Recognition of the phosphatase PhoE by a helical minibinder

A site that mixes greasy and charged side chains asks a binder to cover the first without stranding the second away from water. The broad specificity phosphatase PhoE from Actinomycetes posed this problem on a largely helical surface, where leucine, tryptophan and alanine lay among arginine and glutamate. All structures and binding outcomes described here were computed, not measured.

The target sequence was: MTAQVTLVTPATSWEAPSAVLGADGPLDEAGRKAAGEAGAPRADRTWCGPEVRCRETAEALGVPGTAVAELAGWDLGEWRGRTRADLAAECPGDLEAWLTDPDAAPHGGESLTGLLARTGRWLDTVPAGHTVAVTDQALVRAAVVSALSLPARSFWLLDAAPLSATVLTARDGQWHLRCGSPSGDGS

The 63-residue starting binder was: SIFYFFEDDEDFEDSLERFFRYFRRYALYNPELWRDAIRYFLREIVKRGREDAVDRFFDLLLQ

Here is the predicted structure of the unmutated complex.
């Protein structure tokens, strides 16, 4: 049984340039144009996270997908709408815990361990064939960590630019990360 | 704290860059250093009223 997952991060949105945690909103003009020019990868099915930016990105790519709750970004609880700078000023100990203790949920939402577990459970449900999923950067980082059984702190070392594609492949129940693009025009 | 990256007579940006180089080189491989370095960094930026540097930490570390 083989499966392939291509995880695509959202295009830029009006809220993405701000330092506000958990920001969501419609794509900006540049982001919508970039997604339209990028085009859709070929897939057997297309899913997206529930966020506005994810739904609009999937639509702009030409692959409006089914919204899947498990593909939601990180539940940051009471920190939604706050900036990291405000948190550093007001509760630096909570921010430290968030960055260093994967079981901490100082915001009352989802710990890093919780995010990794949710993402791992979603990966376990992916059917054979090729799935494209448009989802938040945090979910993409969690998928790599979970798929490769990396230490949780590796989450903080992964980066996924807007509209980037991350490819995970499974054979015989084991996930692999495909590094880099294929030769030529990638697809 | 055993860290001395932020000095009064040095440009904050230069101190920040030295801290980030240390953090990337050493803290990635040691969870206790990761915790201690983050605690030190947060204390120093709060002390100096430079909490805005926390976003620079994420940007520079993850590049």
């Amino acid at each position: 049984m083989t499966a392939q997952v291509t995880l695509v991060t959202p295009a830029t949105s009006w809220e993405a340039p701000s330092a506000v945690l958990g920001a969501d909103g419609p794509l900006d003009e540049a982001g919508r144009k970039a997604a339209g020019e990028a085009g859709a990868p070929r897939a057997d099915r297309t899913w997206c996270g529930p966020e506005v930016r994810c739904r609009e990105t999937a639509e702009a790519l030409g692959v409006p997908g089914t919204a899947v709750a498990e593909l939601a970004g990180w539940d940051l609880g009471e920190w939604r709408g706050r900036t990291r700078a405000d948190l550093a000023a007001e509760c630096p100990g909570d921010l430290e815990a968030w960055l260093t203790d994967p079981d901490a949920a100082p915001h009352g939402g989802e710990s890093l361990t919780g995010l990794l577990a949710r993402t791992g459970r979603w990966l376990d449900t992916v059917p054979a064939g090729h799935t494209v999923a448009v989802t938040d950067q945090a979910l993409v980082r969690a998928a790599v960590v979970s798929a490769l059984s990396l230490p949780a702190r590796s989450f903080w070392l992964l980066d996924a630019a807007p509209l980037s594609a991350t490819v995970l492949t499974a054979r015989d129940g084991q996930w692999h990360l495909r590094c880099g693009s294929p030769s030529g025009d990638g697809s | 704290s055993i860290f001395y990256f932020f000095e009064d007579d040095e440009d904050f940006e230069d101190s920040l860059e030295r801290f980030f180089r240390y953090f990337r080189r050493y803290a990635l491989y040691n969870p206790e250093l990761w915790r201690d370095a983050i605690r030190y960094f947060l204390r120093e930026i709060v002390k100096r009223g430079r909490e805005d540097a926390v976003d620079r930490f994420f940007d520079l570390l993850l590049q």

In the starting model, the binder's second helix laid Trp34, Ile38 and Leu42 along the target's Leu95, Glu96, Leu99 and Thr100. Its third helix faced the target's Arg84, Ala85 and Trp156, and its first reached the target's Arg153 and Leu157. Each mutant was compared with the parent sequence, meaning the best design up to that point. Every change named below was made in the binder.

The first mutant combined Trp34Tyr and Leu42His, and it was predicted to bind far more loosely than the parent sequence. Trp34 had donated a hydrogen bond to the backbone of the target's Leu99 and rested against its Thr100 and Trp156, while Leu42 had covered its Leu95 and Glu96. The mutant could not be placed reliably, so either the smaller ring or the polar imidazole might have been responsible.

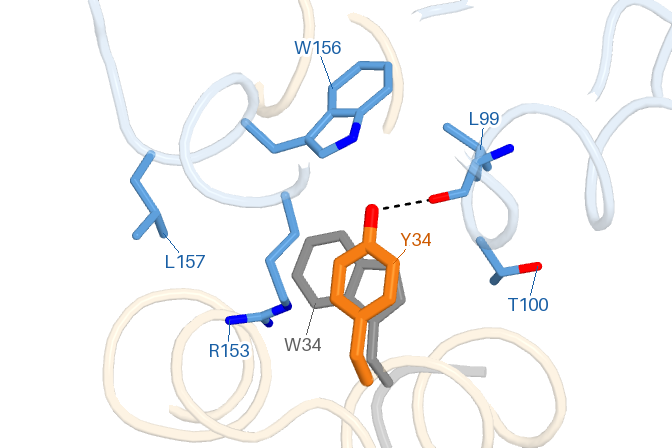
Trp34Tyr near the target's Leu99, Thr100 and Trp156, with the old side chain gray, the new one orange and target residues blue. The close-ups each come from a single predicted structure, whose polar contacts are dashed; the description keeps to bonds found in a majority of the models.

Carrying Arg35Lys and Ile38Val, the binder was expected to hold about as well as the parent sequence. Lysine kept the contact with the target's Thr100, and valine still met its Glu96, Leu99 and Thr100. Both changes conserved the character of the side chain, but neither was kept.

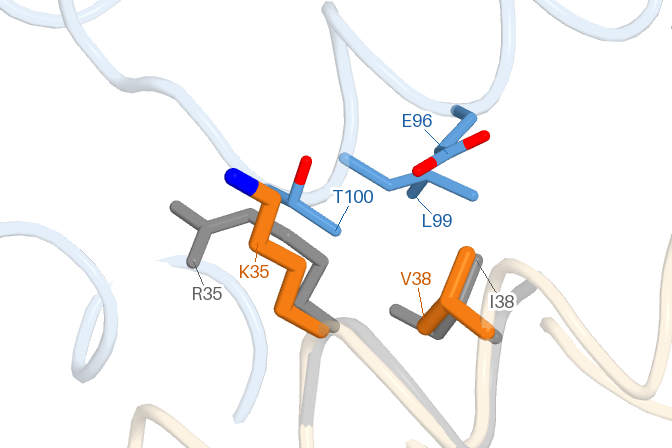
Ile38Val and Arg35Lys beside the target's Glu96, Leu99 and Thr100.

For predicted binding, Ile38Phe with Ile45Leu was severely detrimental. Ile38 had sat directly against the target helix bearing Leu99, whereas Ile45 had only grazed the target's Ala88. No dependable arrangement emerged, although crowding by the phenyl ring was a plausible cause.

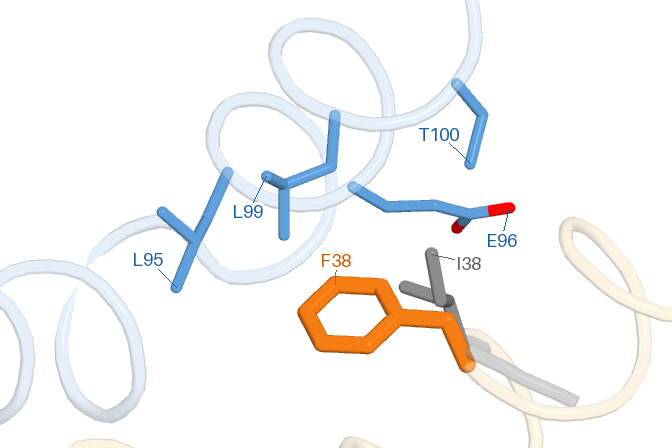
Ile38Phe beside the target's Leu95, Glu96, Leu99 and Thr100.

Val46Phe and Asp55Met together brought a large computed loss. Phe46 settled on the target's Ala88 and Ala89, but Met55 gave up the salt bridge to its Arg84 and lay against its Pro17, Ser18 and Ala19. The whole binder shifted, drawing Trp34 off the target's Thr100 and Trp156 and bringing binder Arg24 near the like-charged target Arg141.

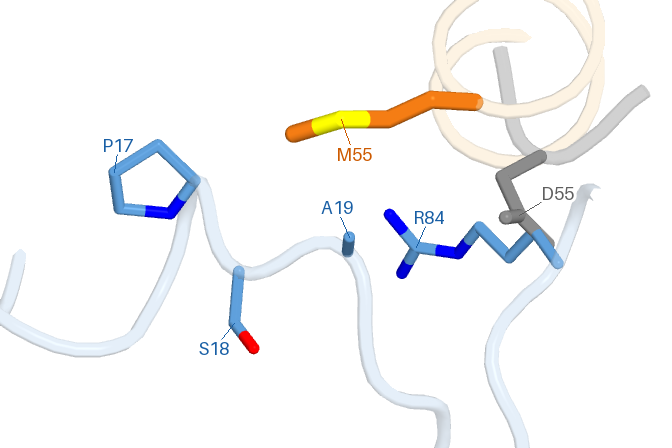
Asp55Met with the target's Pro17, Ser18, Ala19 and Arg84, the old binder overlaid on the new pose.

With Pro31Asp and Glu51Pro, the modelled binder held the target more tightly. In the second helix, Asp31 turned simple contact with the target's Arg153 into a salt bridge. In the third, Pro51 left the target's Ala85 but stayed on its Ala88 and Ala89, whose methyl groups probably suited a nonpolar ring better than a carboxylate. This mutant became the parent sequence.

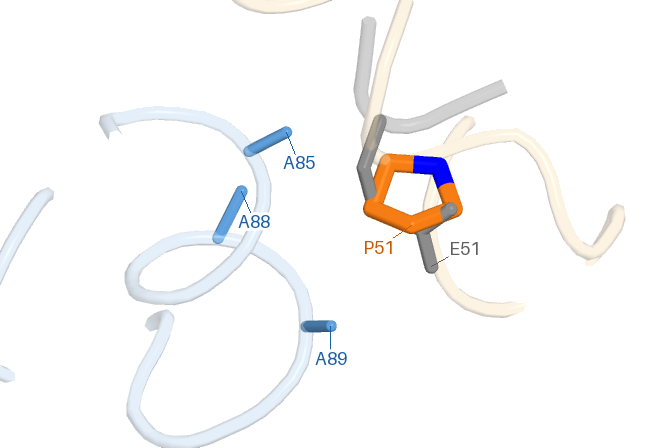
Glu51Pro against the target's Ala85, Ala88 and Ala89.

The next mutant paired Tyr29Arg with Ile38Val, and its predicted grip matched that of the parent sequence. Either residue at position 29 merely brushed the target's Arg153, and valine again preserved the contacts of isoleucine. The parent sequence was retained.

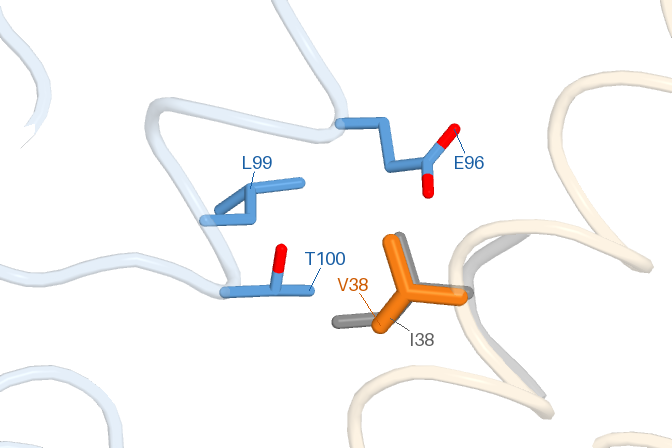
Ile38Val beside the target's Glu96, Leu99 and Thr100.

Bearing Ile38His and Gln63Asn, the binder was predicted to be much weaker. His38 still reached the target's Leu99 and Thr100 but lost its Glu96, and the terminal Asn63 lost a faint contact with its Asp159. A flat, polar ring was probably a poor substitute for branched hydrocarbon at position 38.

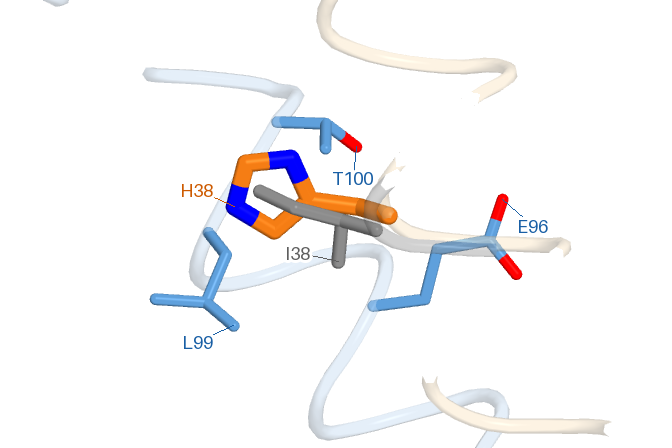
Ile38His beside the target's Glu96, Leu99 and Thr100.

As far as computed binding went, Tyr22Phe with Asp31Pro was neutral, and neither was adopted. Position 22 made no lasting contact in either form, and Pro31 rested on the target's Arg153 without the salt bridge. That ion pair therefore seemed dispensable, hinting that Pro51 had mattered more in the earlier gain, though it was never tested alone.

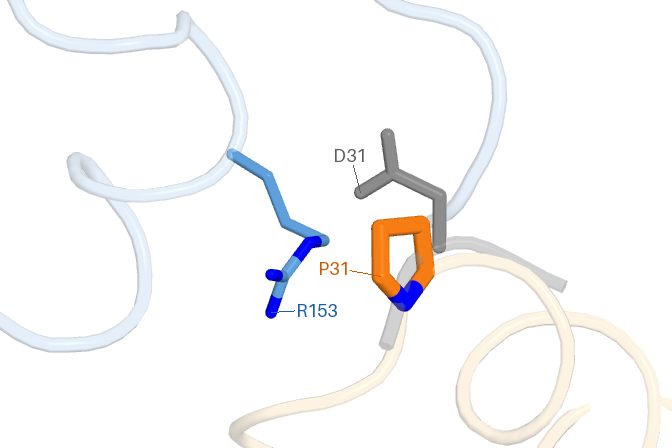
Asp31Pro beside the target's Arg153.

Asn30Trp and Leu42Met registered as a predicted loss. Trp30, in a binder loop, gave up a light touch on the target's Arg153. Met42 kept the target's Leu95 but exchanged its Glu96 for Ala88 and Pro92. The flexible methionine may have cost more to immobilize, though the two changes could not be separated.

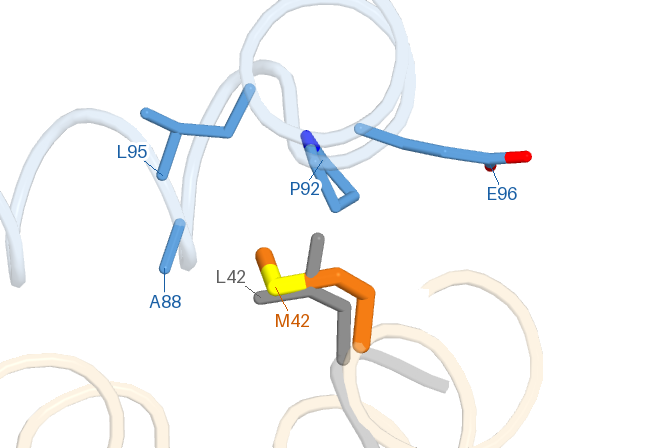
Leu42Met among the target's Ala88, Pro92, Leu95 and Glu96.

In the case of Val46Leu and Val54Trp, modelled binding was far looser. Leu46 stayed on the target's Pro92, much as valine had. Val54 had fitted against the target's Arg84, Ala85 and Ala88, whereas the indole left both alanines and reached its Leu95 and Leu99, suggesting that it was too bulky for the original niche.

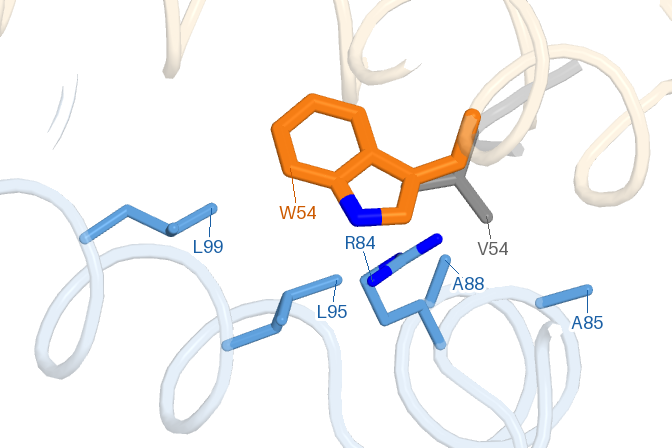
Val54Trp among the target's Arg84, Ala85, Ala88, Leu95 and Leu99.

A mutant with Asp36Glu and Asp52Glu was predicted to bind as tightly as the parent sequence, which it did not replace. Position 36 stayed clear of the target, and position 52 only skimmed its Ala85. Lengthening these peripheral acids preserved their charge and apparently disturbed little.

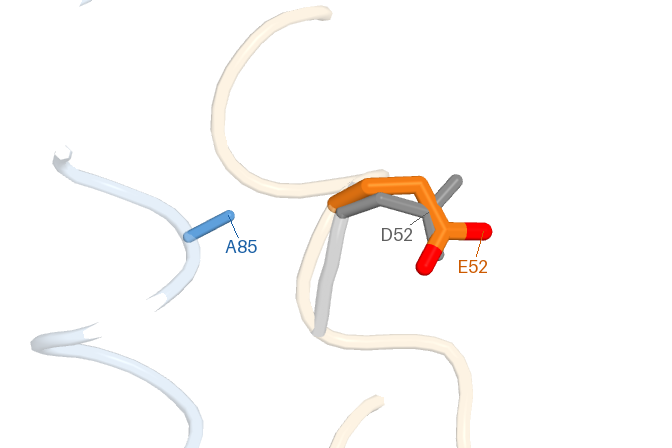
Asp52Glu near the target's Ala85.

Carrying Asp52Ile and Asp55Ala, the binder was expected to be far weaker. Asp52 had scarcely met the target's Ala85, but Asp55 had paired with its Arg84. The mutant had no trustworthy placement, so the removal of acidic groups near that arginine remained only a likely explanation.

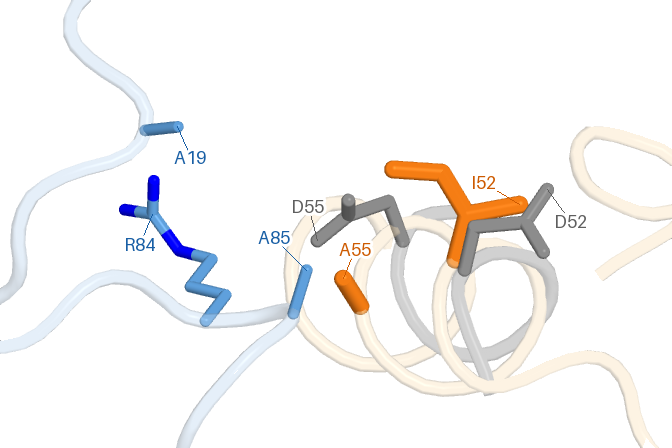
Asp55Ala and Asp52Ile near the target's Ala19, Arg84 and Ala85.

For predicted affinity, Leu28Arg with Trp34Phe was detrimental. Arg28, in the first helix, preserved the backbone hydrogen bond with the target's Arg153 and the contact with its Leu157. Phe34 kept the target's Arg153 and Trp156 but lost its Thr100 and Leu157 and, having no ring NH, the hydrogen bond to its Leu99. This pointed to position 34 as the likelier cause.

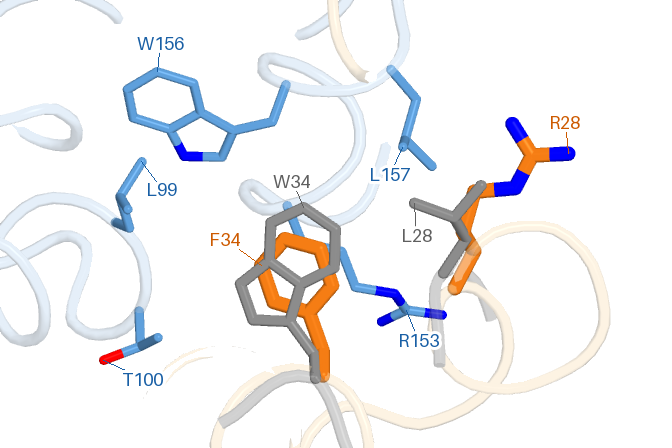
Trp34Phe and Leu28Arg with the target's Leu99, Thr100, Arg153, Trp156 and Leu157.

Leu42His and Pro51Leu produced a steep computed loss. The original residues had covered the target's Leu95 and Glu96, and its Ala88 and Ala89, respectively. As with the earlier His42 mutant, no convincing complex formed, which suggested that a polar ring was unwelcome there without clearing Leu51 of blame.

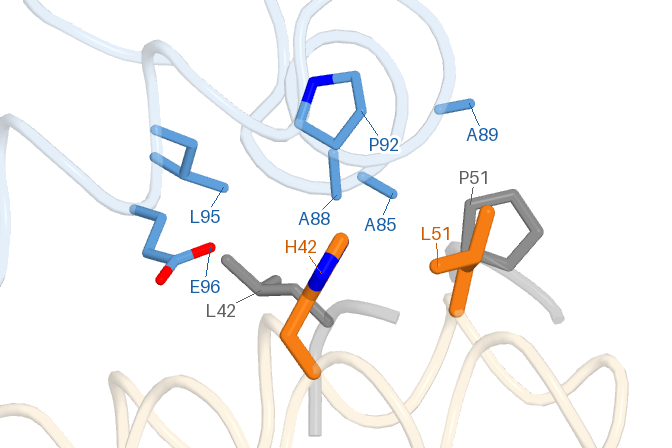
Leu42His and Pro51Leu near the target's Ala85, Ala88, Ala89, Pro92, Leu95 and Glu96.

With Arg35Gln and Ile38Leu, the binder was modelled as holding much more loosely. Gln35 still met the target's Thr100, but Leu38 no longer did. Binder Val46 and Pro51 also lost the target's Pro92 and Ala88, and a new salt bridge from binder Arg24 to target Asp159 did not compensate. Because valine had been tolerated, branching at the beta carbon may have mattered at position 38.

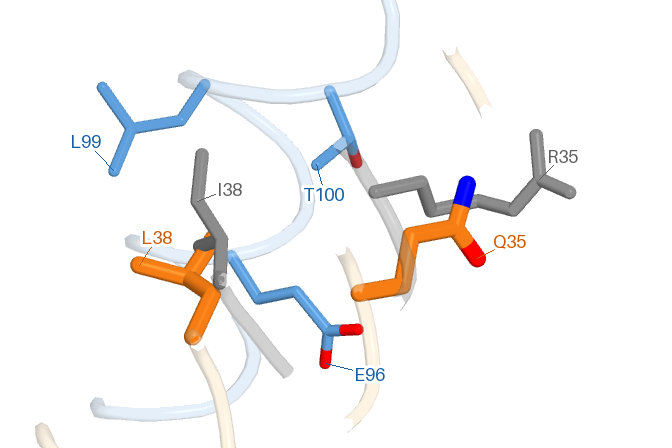
Ile38Leu and Arg35Gln beside the target's Glu96, Leu99 and Thr100.

The pairing of Leu28Arg with Leu42Phe gave a binder predicted to be tighter than the parent sequence. Arg28 again reproduced the contacts of leucine. Phe42 retained the target's Leu95 and Glu96 while extending to its Pro92 and Leu99, and binder Phe57 now reached Leu99 as well. A broad, rigid, nonpolar ring plausibly filled this patch better, although its effect was not isolated. Both changes passed into the parent sequence.

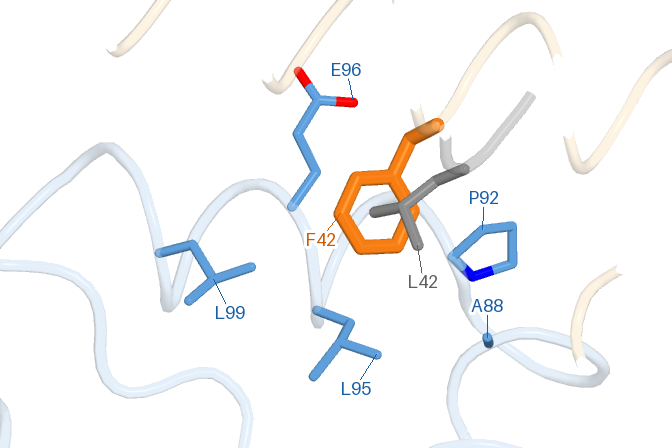
Leu42Phe among the target's Ala88, Pro92, Leu95, Glu96 and Leu99.

Bearing Trp34Tyr and Asp55Asn, the binder was expected to be much weaker. Tyr34 kept the hydrogen bond to the target's Leu99 and the contact with its Thr100, but lost its Arg153, Trp156 and Leu157, and binder Phe58 also left Trp156. Position 55 by now only grazed the target's Ala19, Arg84 and Ala85, whether as aspartate or asparagine. The hydrogen bond thus seemed insufficient without the breadth of the indole, though the lost charge may have contributed.

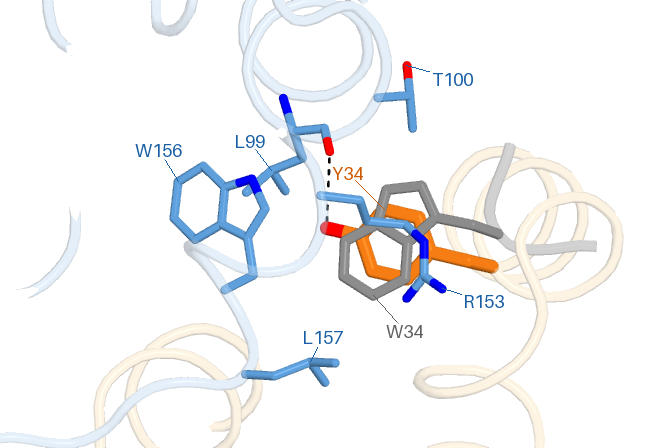
Trp34Tyr with the target's Leu99, Thr100, Arg153, Trp156 and Leu157.

The best design overall carried Leu28Arg, Pro31Asp, Leu42Phe and Glu51Pro. It was predicted to bind better than the starting design, through a confidently modelled interface.

Its sequence was: SIFYFFEDDEDFEDSLERFFRYFRRYARYNDELWRDAIRYFFREIVKRGRPDAVDRFFDLLLQ

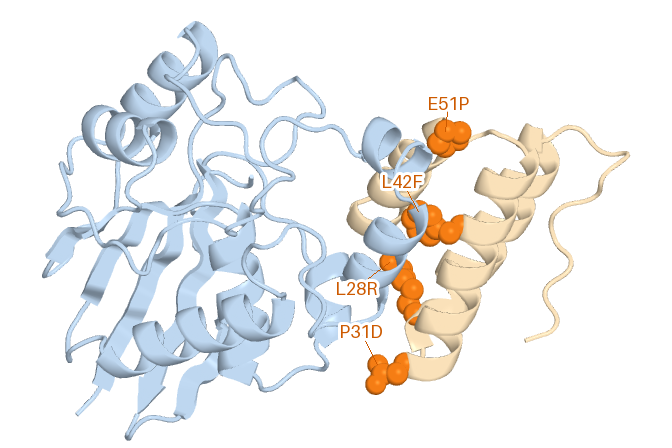
The final complex, with the target pale blue, the binder pale orange and the side chains that differ from the start as orange spheres.

The predictions favored a binder whose second helix covered the surface around the target's Leu99 with closely matched side chains. These were tryptophan at position 34, spanning from that leucine's backbone to the target's Trp156, a beta-branched isoleucine or valine at 38, and phenylalanine at 42. In the third helix, they favored compact Pro51 and Val54 over the target's alanines, while Phe58, never varied, lay against its Trp98, Leu99 and Trp156. Aspartate was best retained at 55, near the target's Arg84, although their salt bridge did not persist. Either aspartate or proline served at 31.

Judging from paired changes, the predictions argued against smaller rings at 34, leucine or rings at 38, histidine or methionine at 42, and bulk at 54. Conservative changes at the periphery made little computed difference.